The starting design was a 119-residue nanobody that lay across the strands of its target, using its framework as well as its CDR loops. The target was a Maltogenic Amylase C-terminal domain-containing protein from Pediococcus argentinicus, possibly just one domain of it.

Target sequence: MYYSTKTLGELILNLGDFKTSVSELDPKLYLIAHFDDDLSIQDFENRESELKIIFNLGTENSKITLSDFMESTTDIDPKTNLYIQSDTNIRLIFGYHLRGEKLILE

Starting nanobody: QVQLVESGGGLVQPGGSLRLSCAASGFTLSDYDNYWVRQAPGKGPEWLSHMNVNDGSTKYTDSVKGRFTISRDNAKNTLYLQMNSLKPDDTAVYYCVAVKIEGIPLIYWGQGTQVTVSS

Co-folded model of the target and the binder:
């Protein structure tokens, strides 16, 4: 997506924008995040009252696919922001890129 | 009125250095999580660095770790990104972002500053 839309909010990838952006991608892609190293997403938590989804990072054995995430989030408010958490550190997700069979959350 | 203004971008040779500044007004940067994010032409946003609101600890994405350093001057209410050993792949528009995570998030970001790394 080109950042020429001129609204500042469009740099932030909420759940609705994420789902639209990935709708044509391979549903078997694995969700991965960088905190220090590439880590698999173990699970996620919906904090509905705060409009937050928090991805919890796991060991290399944890695997959530794009389709798992899409199915599990069907009823969640599309304005929900996406975060990554490791221990007590939490950060906002701004986007993603593809690498092989991985969807890397940014 | 809330504002973040990035500056310090420009044209630099591979291997060179730049220091980006992000001056905030209308709010206090240290009350927010602070980020640097970049976007290259035709690509999605890439987070680069994060300064945690709770303890000031810093994190970096792998591609910039060891080359880029986030810092903040609270007296000037200004965030910095020191960029060393620049590569052509670092060419992008660079944005600073402030996020208040308590409750429903408040998110502010600037207009961006262009960095071009080319011989």
């Amino acid at each position: 997506m080109y950042y020429s839309t001129k609204t500042l909010g469009e740099l932030i990838l909420n759940l609705g924008d994420f789902k639209t952006s990935v709708s044509e991608l391979d549903p078997k892609l694995y969700l991965i995040a960088h905190f220090d190293d590439d880590l698999s997403i173990q699970d996620f938590e919906n904090r509905e009252s705060e409009l937050k989804i928090i991805f919890n990072l796991g060991t290399e054995n944890s695997k959530i696919t794009l389709s798992d995430f899409m199915e599990s989030t069907t009823d969640i408010d599309p304005k929900t922001n996406l975060y990554i958490q490791s221990d007590t550190n939490i950060r906002l997700i701004f986007g993603y890129h593809l690498r092989g069979e991985k969807l890397i959350l940014e | 009125q809330v504002q973040l203004v990035e500056s310090g971008g420009g044209l630099v040779q591979p291997g060179g250095s730049l220091r980006l500044s992000c001056a905030a007004s209308g709010f206090t940067l240290s009350d927010y999580d602070n980020y640097w994010v970049r976007q290259a032409p035709g690509k999605g946003p890439e987070w680069l660095s994060h300064m945690n609101v709770n303890d000031g600890s810093t994190k970096y994405t792998d591609s910039v770790k060891g080359r880029f350093t986030i810092s903040r001057d609270n007296a000037k209410n200004t965030l910095y990104l020191q960029m060393n050993s620049l590569k052509p792949d670092d060419t992008a528009v660079y944005y600073c972002v402030a996020v208040k995570i308590e409750g429903i998030p408040l998110i502010y970001w600037g207009q961006g500053t262009q960095v071009t790394v080319s011989s």

Nothing here was measured; every structure and every effect on binding is a prediction. Residues are numbered sequentially along each chain, not by an antibody scheme.

Binder Y35, V37, P45, W47 and V97 surrounded target F94, while binder Q39, Y95, I107 and W109 covered the target loop carrying L11 and I12. From CDR3, I101 and P105 reached the area around target K52. Binder K59 and K65 formed salt bridges with target D36, and binder E46 sat near the like charge of target E106. Each new design was built on and compared with the best so far, called the parent.

The first design was Y35L/K59I. Y35, in CDR1, had rested against target R91 and F94 and hydrogen-bonded to the L92 backbone; K59, in CDR2, had touched target F35 and paired with D36. Predicted binding was greatly reduced, and the parent stayed. No reliable pose emerged. Both mutations removed polar groups that had partners on the target, so either could have been responsible.

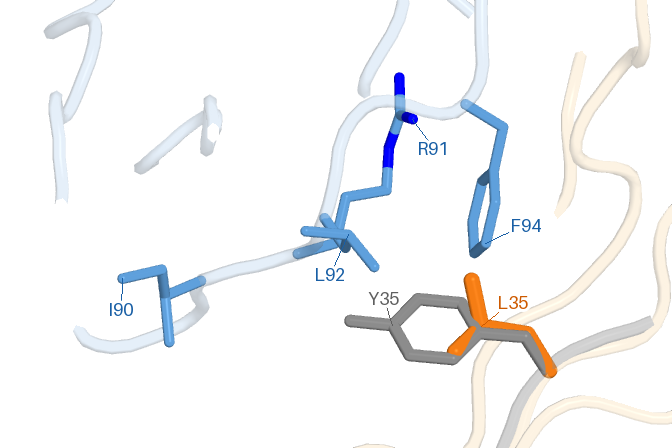
Y35L laid onto the parent's pose, with the old side chain in gray, the new one in orange and target I90, R91, L92 and F94 in blue. These views use one predicted model apiece and draw its polar contacts as dashes; the text counts only contacts that most of the models share.

Y35G/I101N changed the same tyrosine along with I101, which had lain against target Y83 and I90 and made a backbone hydrogen bond to K52. By the model, this design was far less likely to bind, and it was dropped. Its placement was uncertain. Glycine removed the ring beside target F94 and asparagine offered less nonpolar surface, so packing may have suffered at both sites.

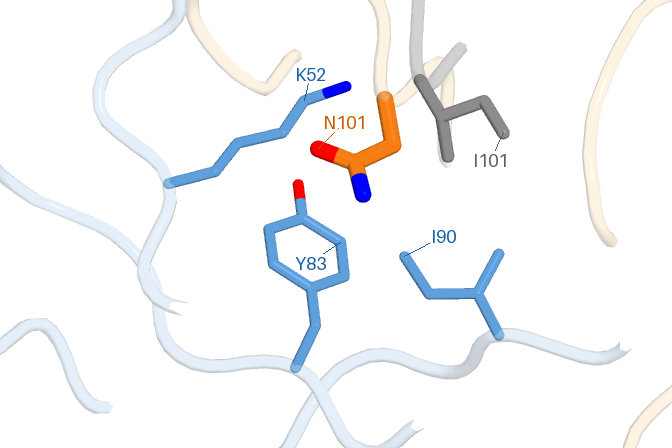
I101N laid onto the parent's pose, near target K52, Y83 and I90.

Next came K100D/I101E, both in CDR3. K100 had made no lasting contact, whereas I101 had leaned on target Y83 and I90, close to K52. Predicted binding was improved, and this design became the parent. E101 formed a salt bridge with target K52 and hydrogen-bonded to Y83 while still touching it; D100 found no steady partner. Binder P105 gained contact with target Y83 and binder I107 with target L92, although K59 let go of target F35 and D36. Matching the target lysine with an acid was the likeliest benefit, but the two mutations were not tested separately.

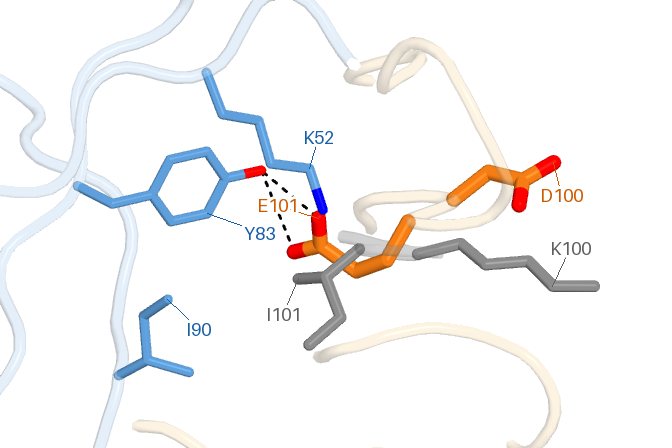
I101E and K100D, shown with target K52, Y83 and I90.

In H50W/P105Y, the old histidine had only grazed target I90 and R91, and the proline had sat against target K52 and Y83. The modelled interaction got much weaker, so neither mutation was kept. The complex had no dependable arrangement. The larger rings may have crowded the interface, and losing proline may have loosened CDR3.

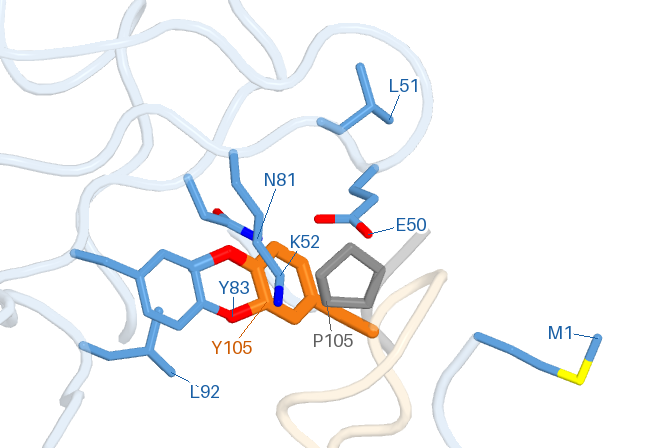
P105Y among target residues including K52, N81 and Y83.

G103L/I107T altered a glycine that had brushed target E50 and K52 and an isoleucine that had rested on target L92. The pair was predicted to be very harmful and was discarded. No convincing pose was found. Threonine may have been too small and polar for the target leucine, or the loop may have needed glycine's backbone freedom.

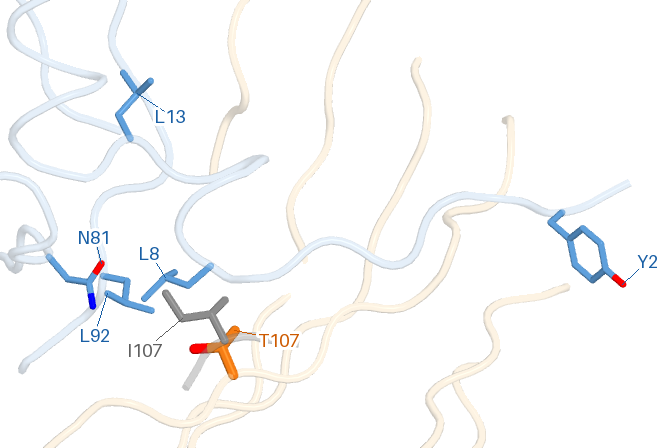
I107T with nearby target residues, including L8, L13 and L92.

The following design was E101D/G103S. E101 had engaged both target K52 and Y83, with G103 lying at the fringe of target E50 and K52. Predicted binding fell sharply, leaving the parent in place. D101 kept the hydrogen bond and packing with target Y83 but lost the salt bridge. S103 made no steady contact, and binder I104 came away from target E50. Aspartate, one carbon shorter than glutamate, probably could not reach both partners, though serine may also have disturbed the loop.

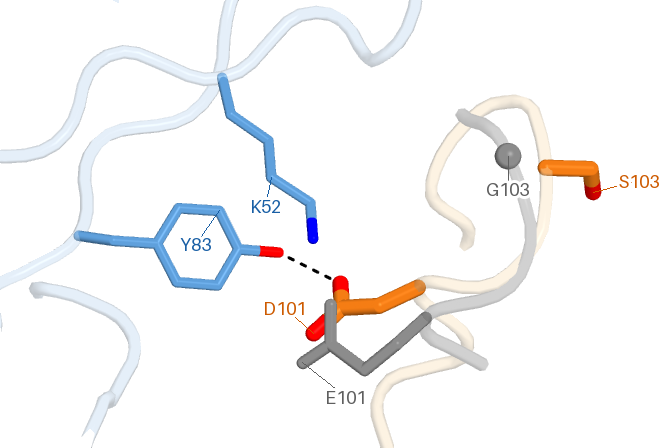
E101D and G103S, shown with target K52 and Y83.

I104Y/P105E replaced two CDR3 neighbours: I104 had contacted target E50 and L51, and P105 target K52 and Y83. The model made binding far less likely, and the design was set aside. It gave no trustworthy pose. An acid near target K52 was apparently not enough in itself; the loop may have depended on proline's rigidity or had no room for tyrosine.

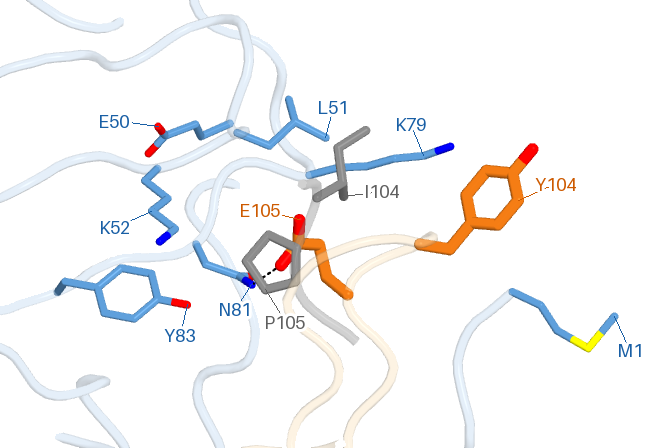
P105E and I104Y near target residues including E50, L51, K52 and Y83.

Y35W/P105G enlarged the ring beside target R91 and F94 and removed the proline beside target K52 and Y83. The modelled interaction weakened greatly, and the parent was retained. The nanobody could not be placed with confidence. Tryptophan lacks the hydroxyl that probably bonded to the target L92 backbone, and glycine would be expected to make CDR3 floppier.

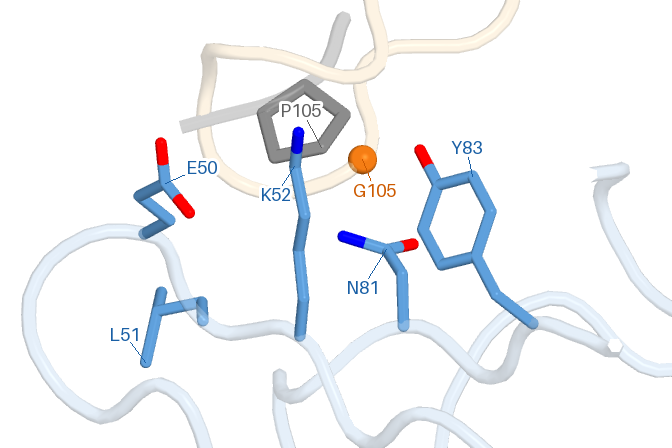
P105G laid onto the parent's pose, with target E50, L51, K52, N81 and Y83.

In V97I/L106K, the valine at the base of CDR3 had touched target F94, while the leucine had no regular partner. The modelled interaction got stronger, and both mutations joined K100D/I101E in the parent. I97 reached target L11 as well as F94, and binder Y35 gained packing against target L92. K106 made no steady contact. The extra carbon at 97 plausibly filled a small hydrophobic gap, though swapping an unengaged leucine for lysine may also have contributed.

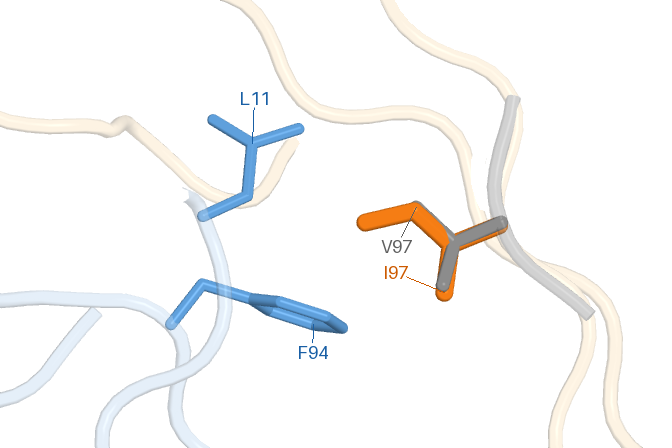
V97I beside target L11 and F94.

N52D/I97R changed a CDR2 asparagine that had skimmed target T88 and N89, together with the isoleucine against target L11 and F94. Predicted binding was much reduced, and the mutations were not carried forward. No pose was well supported. Burying a long, charged arginine among nonpolar residues was a likely cost; the aspartate's share was unknown.

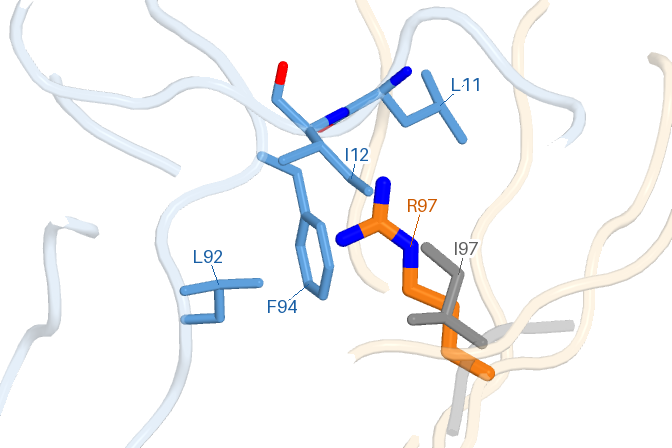
I97R with target L11, I12, L92 and F94.

Y35M/G103L followed. In this parent, Y35 had contacted target R91, L92 and F94 and held its hydrogen bond to the L92 backbone, while G103 had lightly met target E50 and K52. The combination was predicted to be strongly harmful and was abandoned. The pose shifted, with M35 keeping only target F94 and L103 settling on target E50. Binder E101 lost its hydrogen bonds to target K52 and Y83, and binder D62 left target H34, though K59 picked up target F35 and D36. Either a looser anchor at 35 or added bulk at 103 could have moved the nanobody.

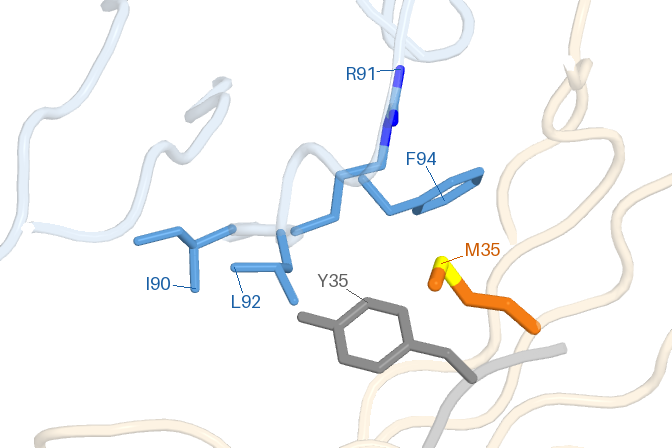
Y35M beside target I90, R91, L92 and F94.

I97V/E101L restored valine where isoleucine had spanned target L11 and F94, and replaced the glutamate that had bonded to target K52 and Y83. This design was much less likely to bind, by the model, so the parent stood. V97 no longer reached target L11, and binder Y35 lost its packing on target L92. L101 kept the backbone hydrogen bond to target K52 and lay against Y83 and I90, but could form neither the salt bridge nor the hydrogen bond to Y83. Nonpolar contact at 101 apparently did not make up for the combined losses.

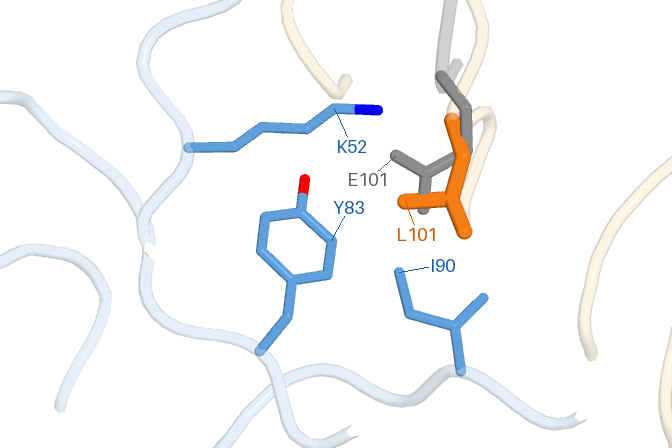
E101L with target K52, Y83 and I90.

Y35M/I107S changed two residues that had shared target L92; Y35 had also touched target R91 and F94, and I107 target I12. Computed binding dropped steeply, and the design was not kept. There was no reliable pose to inspect. Removing both a ring and a branched hydrocarbon probably left target L92 poorly covered.

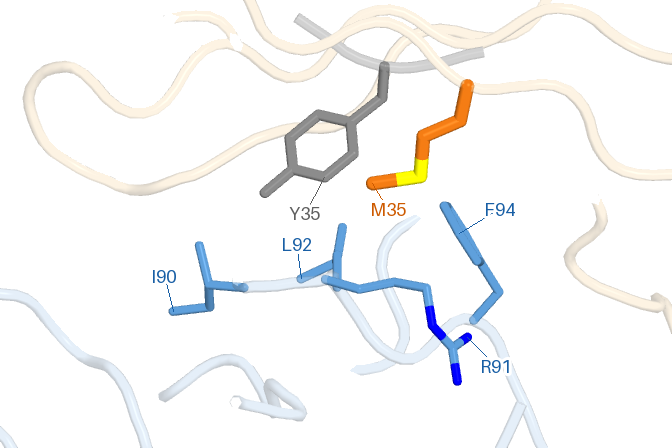
Y35M, shown with target I90, R91, L92 and F94.

In Y35W/N52S, the tyrosine had engaged target R91, L92 and F94, and the asparagine had made only glancing contact with target T88 and N89. The modelled interaction became far weaker, and the parent remained. Placement was again uncertain. Because N52 touched so little, suspicion fell on tryptophan: an aromatic ring alone may not have replaced tyrosine's shape and hydroxyl.

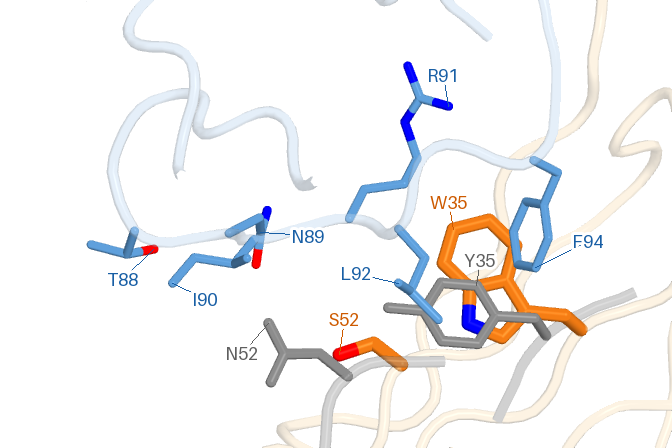
Y35W and N52S along target T88, N89, I90, R91, L92 and F94.

G103E/I104V altered the glycine at the edge of target E50 and K52 and the isoleucine resting on target E50 and L51. Predicted binding was heavily reduced, and neither mutation was adopted. E103 only brushed target S49 and E50, and V104 kept L51 alone. Binder V99 gained contact with target L92 as Y35 lost its packing there, and binder W109 left target I12. Repulsion from target E50, lost glycine flexibility and the shorter valine were all plausible causes.

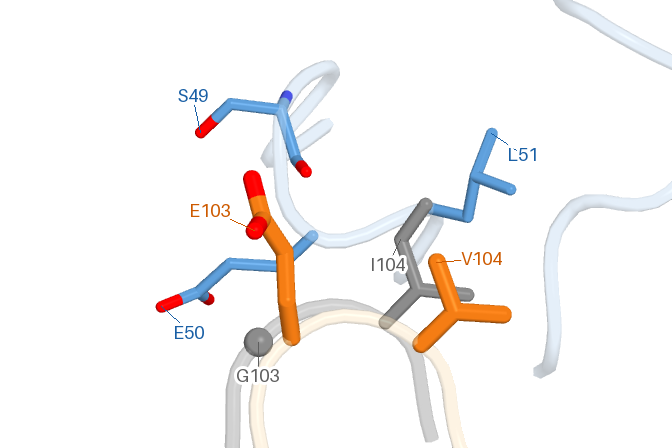
I104V and G103E near target S49, E50 and L51.

I97L/G103Y replaced the isoleucine on target L11 and F94 with its isomer, and the glycine near target E50 and K52 with an aromatic residue. The pair was predicted to be severely harmful and was rejected. With no dependable pose, contacts could not explain the result. Tyrosine may have distorted the loop, or leucine's different branching may have fitted poorly.

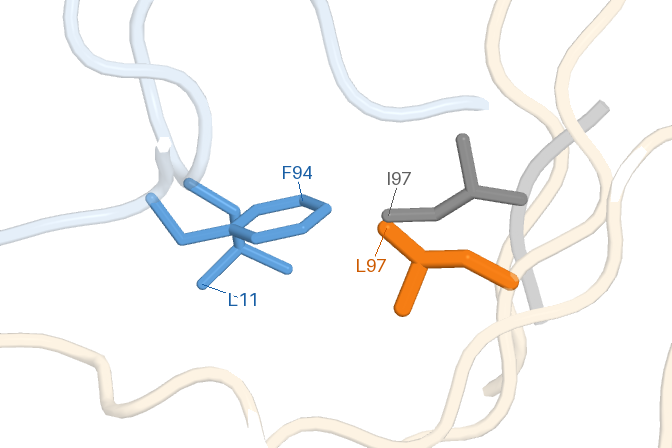
I97L beside target L11 and F94.

The best design overall was V97I/K100D/I101E/L106K. Its predicted binding was greatly improved over the start, although the modelled interface was only moderately certain.

Final nanobody: QVQLVESGGGLVQPGGSLRLSCAASGFTLSDYDNYWVRQAPGKGPEWLSHMNVNDGSTKYTDSVKGRFTISRDNAKNTLYLQMNSLKPDDTAVYYCIAVDEEGIPKIYWGQGTQVTVSS

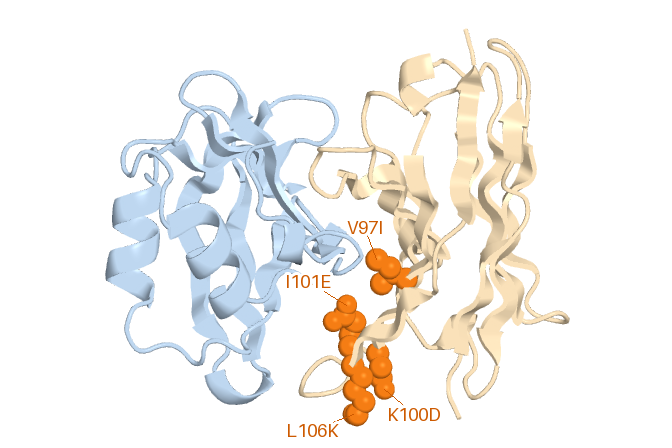
The whole final complex, with the target in pale blue, the binder in pale orange and the side chains of V97I, K100D, I101E and L106K as orange spheres.

The predictions favored a binder that covered target L11, I12, L92 and F94 with closely fitting nonpolar side chains. Binder V37, P45, W47, Y95, I107 and W109 supplied much of that surface, along with isoleucine at 97 to span target L11 and F94, and tyrosine at 35 to combine packing with a hydrogen bond to the target backbone. At the polar edge, they favored glutamate at 101, long enough to engage both target K52 and Y83, in a loop that kept G103, I104 and P105. Binder K65 retained its salt bridge with target D36, and positions 100 and 106, which lacked steady contacts, accommodated charged residues.

The predictions argued against replacing binder Y35, G103 or P105, putting charged or polar side chains at 97 or 107, and shortening or removing the acid at 101. All mutations came in pairs, so these preferences for single positions remained inferences.